The target is a bacterial DUF86 domain-containing protein.

Target sequence: MVDKEKLAKYIRDLELYLNQIAELQKSDKQEFLRNWKVYDLAERKLHLVLETYLSIGEMVISEFGFRKPEKYSDIPRILCDNQIIPKDLSEKLIELAKFRNVLVHEYLYLDHERVYEHLQKDSFTVHEFLNCIKEFVREKE

Starting binder sequence: QDDDDDDDDEREARKRARIREARRKIERAIRRIRKRNGGGPSRRDIARVFYDIFMEYDDDLDEEDFDEFYRALLRSQ

Backbone model:
């Protein structure tokens, strides 16, 4: 049984971080690349978004007794195997799980141009993930 | 049982093959960078190569493998 209060908190947190991402997306590429305060904040918010989506996925997997993920990229695979997300979304979410792993590694000379690309793209994928999760949870009520 | 042991050996062989593939890609990238730069890779060059390798192999390889790839990139400076 899904802990609705805990899941709702994570969803609210993710929506907050996505709103903050939307504000950062307003910078054009040249402004972004020249402003260390902006691209450092974007990295921080991207990391929070990705961490939170993975946590939500892990909660669903655990609550419904699906197979246990061995790595973060297994989370979207398991959700896809259980028909919670479509395959094309799963492939995009796997890429995001890998990017989250880049963000937490100590080998970070992350090219800010790549951060900008993720900043502009990733929020749409995560919104789609949220919609699938909300629909799945509603169906189990 | 015996099938499980054979599967583990195949997984290890695949992992070793993936490590060799990644090393070859790193070596090629370093050669291209040296030709372009007339010297070793910059810090930004290392970050770009490492990002590409990490994104391709993160599913298959572990932290120790990536540590070695990163050290190889640093040594190429």
């Amino acid at each position: 049984m899904v802990d609705k209060e805990k899941l709702a908190k994570y969803i609210r947190d993710l929506e907050l971080y996505l709103n903050q991402i939307a504000e950062l997306q307003k910078s054009d590429k040249q402004e972004f690349l020249r402003n260390w305060k902006v691209y450092d904040l974007a990295e921080r918010k991207l990391h929070l978004v990705l961490e939170t989506y993975l946590s939500i996925g892990e909660m669903v997997i655990s609550e419904f007794g699906f197979r246990k993920p061995e790595k973060y990229s297994d989370i979207p695979r398991i959700l896809c195997d259980n028909q919670i997300i479509p395959k094309d979304l799963s492939e995009k979410l796997i890429e995001l799980a890998k990017f989250r792993n880049v963000l937490v590694h100590e080998y970070l000379y992350l090219d800010h141009e790549r951060v900008y690309e993720h900043l502009q793209k990733d929020s749409f994928t995560v919104h789609e993930f949220l919609n699938c999760i909300k629909e799945f949870v509603r169906e189990k009520e | 049982q015996d099938d499980d042991d054979d599967d583990d050996d195949e997984r290890e062989a695949r992992k070793r093959a993936r490590i060799r593939e990644a090393r070859r890609k790193i070596e090629r990238a370093i050669r291209r960078i040296r030709k372009r730069n007339g010297g070793g890779p910059s810090r930004r060059d290392i970050a770009r190569v490492f990002y590409d390798i990490f994104m391709e192999y993160d599913d298959d390889l572990d932290e120790e493998d990536f540590d070695e790839f990163y050290r190889a990139l640093l040594r190429s400076q």

All structures and outcomes described here are computed predictions, and none has been confirmed by experiment.

## Design 1

Together, the binder mutations p.Tyr51Asn, p.Asp58Leu and p.Glu63Asp are predicted to be deleterious relative to the starting binder, which remains the reference (the best design so far). They remove an aromatic ring and a charge from helix 2 and shorten an acidic side chain in helix 3. Neither binder is reliably placed on the target, so contacts cannot explain the difference.

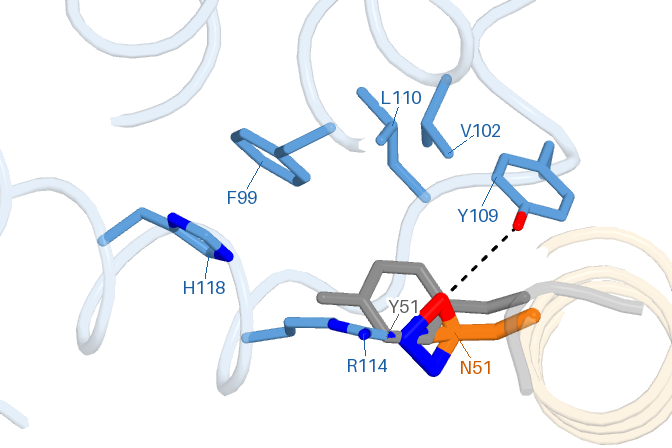
Binder mutation p.Tyr51Asn with target Phe99, Arg114 and His118, showing the old side chain in gray, the new one in orange and target residues in blue. Here and below, any dashes link polar atoms that lie close in one sampled model; the description keeps to bonds found in a majority of the models.

## Design 2

With p.Arg48Met, p.Asp52Ser and p.Tyr70His, the binder comes out behind in the prediction. Helix 2 loses charges of both signs and helix 3 receives a smaller ring, but there is no dependable binding geometry in which to interpret this. The mutations are dropped.

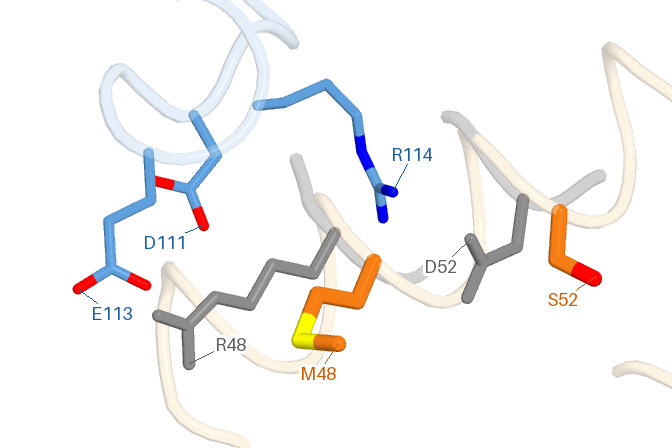
Mutations p.Arg48Met and p.Asp52Ser with target Asp111, Glu113 and Arg114.

## Design 3

The pair p.Ala47Glu and p.Asp67Asn is predicted to diminish binding and is discarded. It effectively moves a negative charge from helix 3 to helix 2; with placement still uncertain, the cause is unresolved.

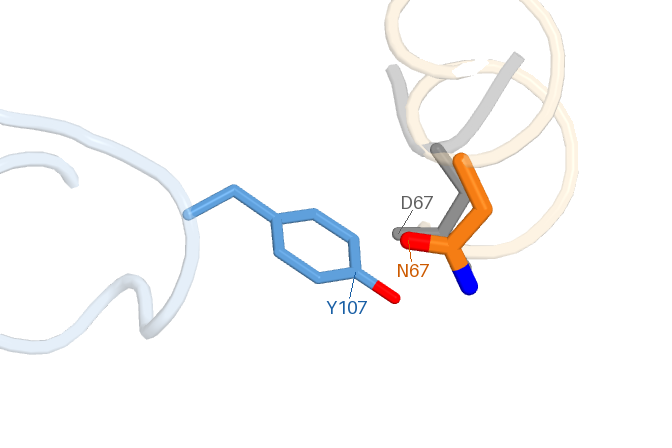
Mutation p.Asp67Asn with target Tyr107.

## Design 4

Combining p.Arg44Asn, p.Glu63Leu and p.Tyr70Arg is predicted to be roughly neutral, and the reference stands. The complex remains poorly defined, so this says little about what these positions tolerate within an interface.

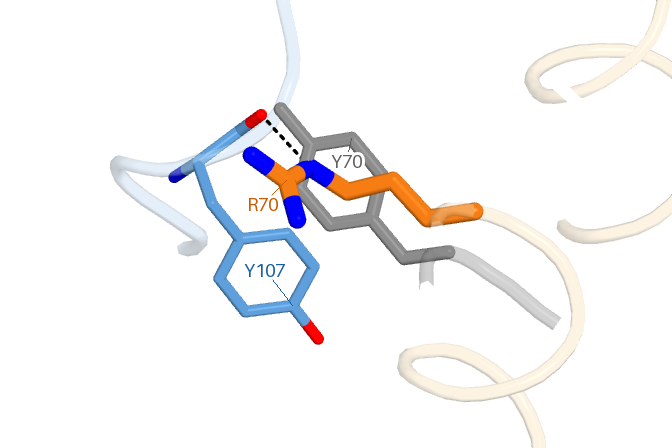
Mutation p.Tyr70Arg with target Tyr107.

## Design 5

The set p.Arg43Pro, p.Asp52Phe, p.Met55Leu and p.Asp67Glu is predicted to be deleterious and is not kept. Helix 2 becomes more hydrophobic, but no trustworthy contacts emerge to explain the result.

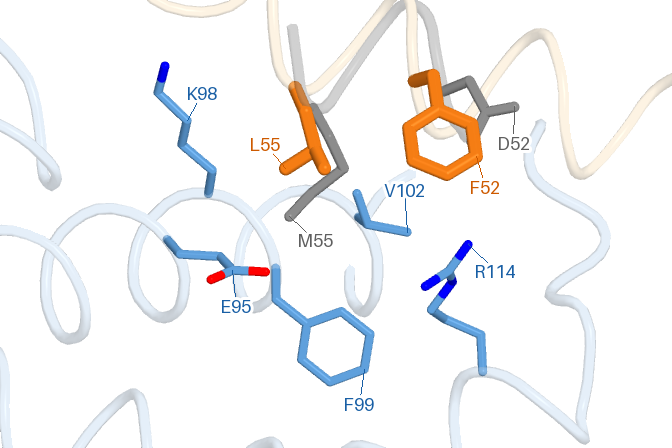
Mutations p.Met55Leu and p.Asp52Phe with target Lys98, Phe99, Val102 and Arg114.

## Design 6

Carrying p.Glu63Pro and p.Asp67Glu, the binder comes out ahead in the prediction and becomes the reference. It now adopts a defined position on the target. In helix 3, Pro63 rests against target Asn101 and His105, Glu67 lies against target Tyr107, and both form backbone hydrogen bonds to that tyrosine. Proline's rigidity may help present this stretch of backbone, although neither mutation is tested alone.

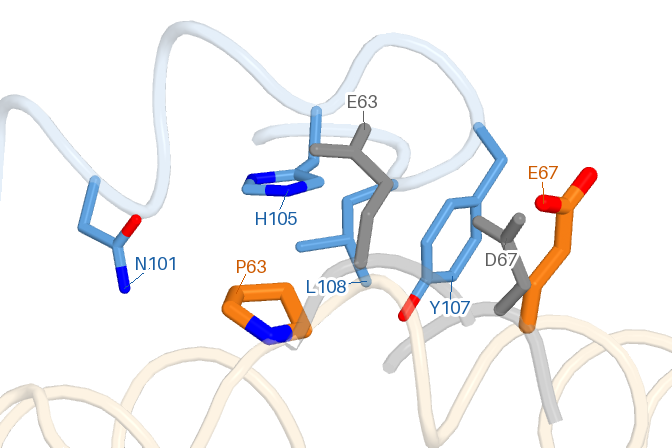
Mutations p.Glu63Pro and p.Asp67Glu on superimposed binders, with target Asn101, His105 and Tyr107.

## Design 7

In helix 2, p.Phe50Asn, p.Phe54Ser and p.Asp58Asn are jointly predicted to boost binding, and all are carried forward. The binder shifts on the target. Position 50 moves from target Leu108 to Tyr107, and Ser54 only grazes target Val102 and Tyr107, whereas the phenylalanine lay against Val102 and Leu108. Position 58 trades salt bridges with target Lys71 and Arg77 for hydrogen bonds to target Asn101 and the Lys98 backbone.

Binder Ile46 now meets target Tyr109, and binder Ala47 meets target Leu110 and Asp111, while binder Arg44 and Asp52 lose salt bridges. Removing the bulky rings may let the helix settle more favorably, but the contributions cannot be separated.

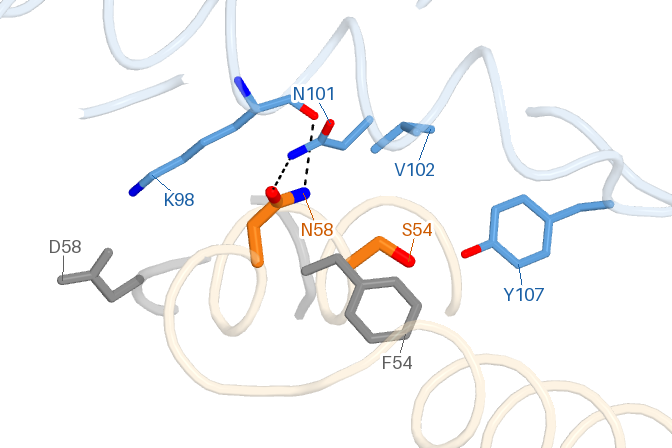
Mutations p.Asp58Asn and p.Phe54Ser on superimposed binders, with target Lys98, Asn101, Val102 and Tyr107.

## Design 8

Introducing p.Tyr51Phe, p.Asp59Met and p.Leu74Arg is predicted to be strongly deleterious. The binder loses its defined placement, and the reference is kept. There, binder Tyr51 nestles against target Phe99, Arg114 and His118, hydrogen-bonding to the histidine. Binder Asp59 forms a salt bridge with target Arg77 and a hydrogen bond to Ser73, and binder Leu74 touches target Tyr109. The missing hydroxyl, the missing carboxylate or the charge at a hydrophobic contact could each be responsible.

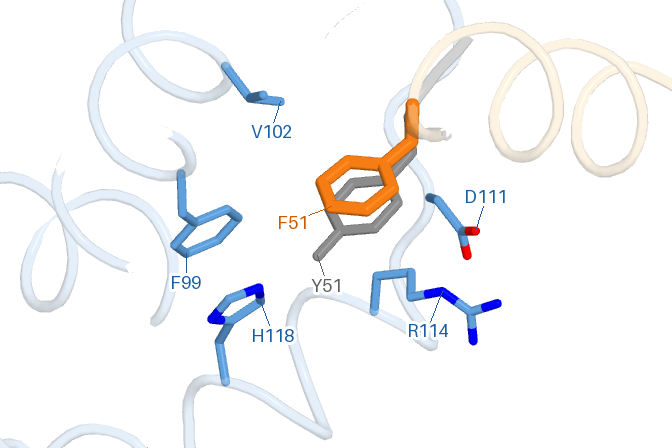
Mutation p.Tyr51Phe on superimposed binders, with target Phe99, Arg114 and His118.

## Design 9

The design with p.Ala47Glu and p.Tyr70Phe comes out behind in the prediction and is set aside. Glu47 keeps alanine's neighbors, target Tyr109, Leu110 and Asp111, but is probably repelled by the aspartate. Phe70 moves from target Tyr107 and Leu108 to Tyr109 and, lacking a hydroxyl, forfeits hydrogen bonds to the Leu108 and Tyr109 backbone. Either change could be costly.

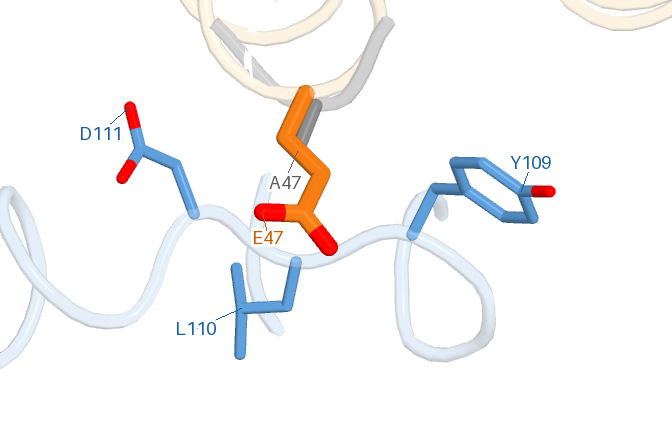
Mutation p.Ala47Glu with target Tyr109, Leu110 and Asp111.

## Design 10

Mutations p.Tyr51Gln and p.Tyr70Ile are predicted to diminish binding sharply, and neither is retained. The binder can no longer be placed with confidence. Each tyrosine combines ring packing with hydrogen bonding, whereas glutamine lacks the ring and isoleucine lacks both ring and polar group. Which loss matters more is unknown.

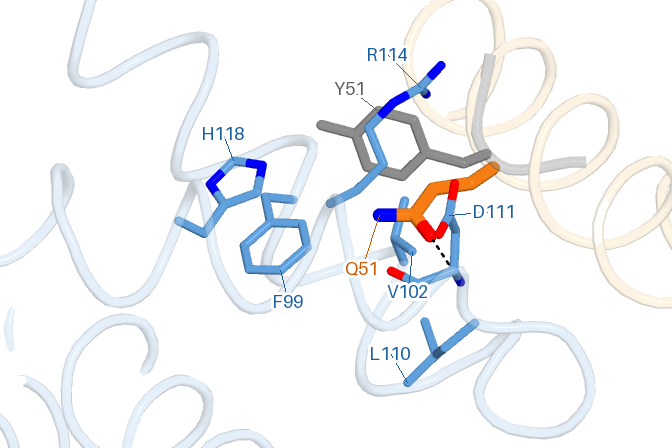
Mutation p.Tyr51Gln with target Phe99, Val102, Arg114 and His118.

## Design 11

Pairing p.Ala47Leu with p.Tyr70Arg is predicted to be beneficial, giving a new reference. Leu47 offers a larger nonpolar surface to target Tyr109, Leu110 and Asp111. Arg70 gives up tyrosine's hydrogen bonds to the target backbone, but lies along target Tyr109 and forms a salt bridge with Glu106, which also gains a hydrogen bond from binder Asn50.

Fuller packing and charge pairing may both help. Arg70 was also part of the neutral design 4, perhaps because that binder had no settled interface to exploit.

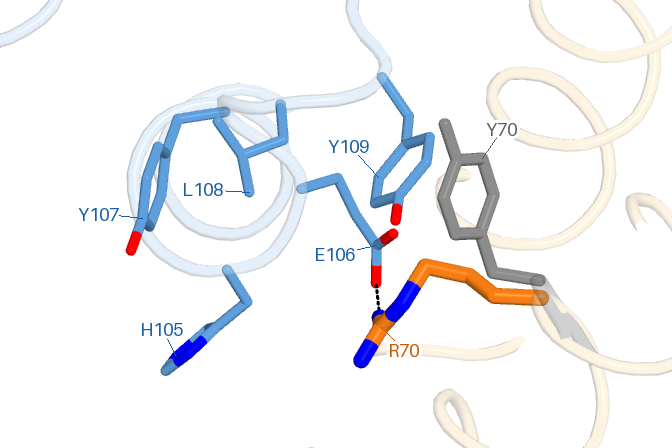
Mutation p.Tyr70Arg with target Glu106, Tyr107, Leu108 and Tyr109.

## Design 12

With p.Asn50Lys and p.Phe66Lys, the binder falls far behind in the prediction, leaving the reference unchanged. Previously, Asn50 hydrogen-bonded to target Glu106 and Phe66 brushed it; now no reliable complex forms. Lysines might seem suited to a glutamate, but they may crowd positive charge near binder Arg70.

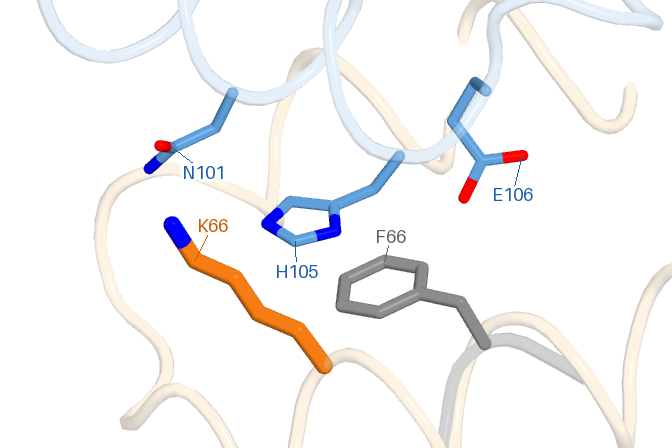
Mutation p.Phe66Lys on superimposed binders, with target Asn101, His105 and Glu106.

## Design 13

The combination of p.Ser54His and p.Phe66Tyr is predicted to be deleterious and is not adopted. Both positions go from glancing to closer contact, His54 with target Glu106 and Tyr66 with target His105. Meanwhile, binder Met55 leaves target Val102 and reaches Glu95. The lost hydrophobic contact may matter, but the contacts give no clear explanation.

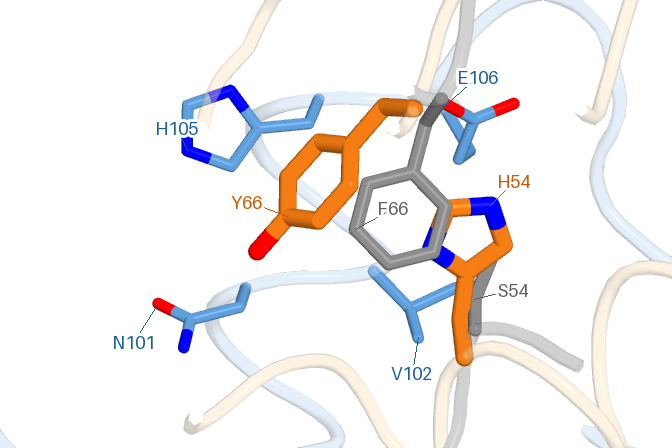
Mutations p.Ser54His and p.Phe66Tyr with target Val102, His105 and Glu106.

## Design 14

Together, p.Arg43Leu, p.Leu47Asn, p.Asp60Trp and p.Phe66Arg are predicted to diminish binding greatly, and all are dropped. Leu43 loses arginine's hydrogen bond to the target Leu108 backbone, the polar Asn47 no longer touches target Leu110, and position 60 makes no lasting contact before or after. Arg66 gains a salt bridge with target Glu106 and meets His105, which binder Pro63 leaves. The losses plausibly outweigh these gains.

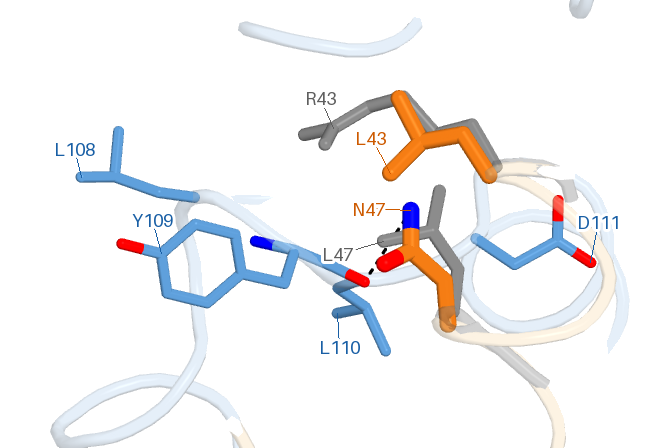
Mutations p.Leu47Asn and p.Arg43Leu with target Leu108, Tyr109, Leu110 and Asp111.

## Design 15

The set p.Arg44Lys, p.Glu67Asp, p.Leu74Val and p.Arg75Ala is predicted to boost binding and enters the reference. Lys44 preserves the salt bridge with target Glu113, Val74 still touches target Tyr109, and positions 67 and 75 have no persistent target partner before or after. Binder Arg43 gains packing against target Tyr109, as does binder Tyr51 against target His118. This suggests a subtle adjustment in fit that cannot be assigned to one mutation.

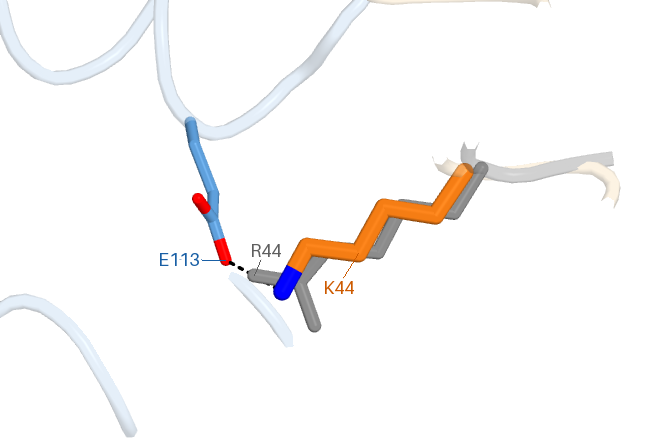
Mutation p.Arg44Lys with target Glu113.

## Design 16

Adding p.Lys44Glu and p.Asn58Asp puts the binder behind in the prediction, so the reference holds. Charge reversal at position 44 removes the salt bridge with target Glu113. Asp58 hydrogen-bonds to target Asn101 but, lacking asparagine's amide donor, loses the bond to the Lys98 backbone. Binder Asp59 also switches a salt bridge from target Lys71 to Lys98. Either mutation could underlie the decline.

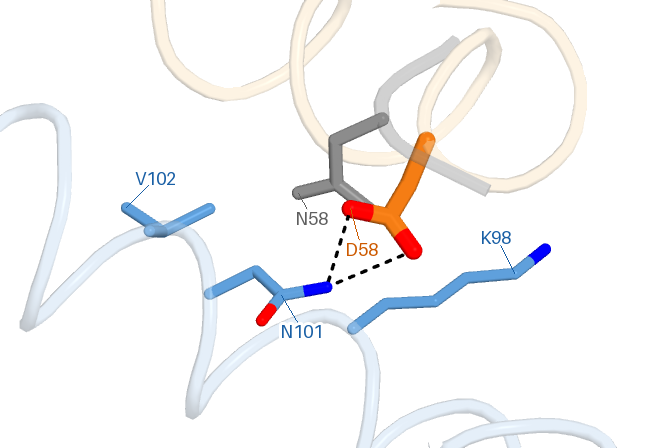
Mutation p.Asn58Asp with target Lys98, Asn101 and Val102.

## What the predictions favor

Design 15 is the best overall, coming out far ahead of the starting binder in the prediction, with a confidently modelled interface. It carries p.Arg44Lys, p.Ala47Leu, p.Phe50Asn, p.Phe54Ser, p.Asp58Asn, p.Glu63Pro, p.Tyr70Arg, p.Leu74Val and p.Arg75Ala; position 67 has returned to aspartate.

Final binder sequence: QDDDDDDDDEREARKRARIREARRKIERAIRRIRKRNGGGPSRKDILRVNYDISMEYNDDLDPEDFDEFRRALVASQ

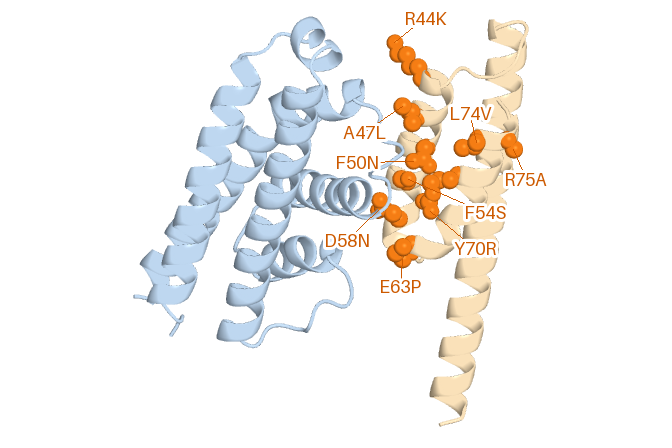
The final complex, with the target in pale blue, the binder in pale orange and side chains that differ from the start as orange spheres.

Because mutations come in groups, preferences at single positions are inferences. The predictions favor an interface carried mainly by binder helix 2, with Tyr51 against target Phe99, Arg114 and His118, a nonpolar Met55 against target Phe99 and Val102, and an aliphatic Leu47 against target Tyr109 and Leu110. Helix 3 adds Pro63 against target His105 and a hydrophobic residue at 74 against target Tyr109.

Around this core, they favor matched polar groups: basic residues at binder positions 44 and 48 for the target's Asp111 and Glu113 patch, Arg70 and Asn50 for target Glu106, and an acidic Asp59 for target Lys71 and Arg77. Binder Arg43 and Asn58 supply hydrogen-bond donors to the target backbone.

The predictions disfavor binders that replace Tyr51, put an acidic or polar residue at 47, place acids at 44 and 58, carry a bulky ring at 54, or add positive charge at 50 and 66.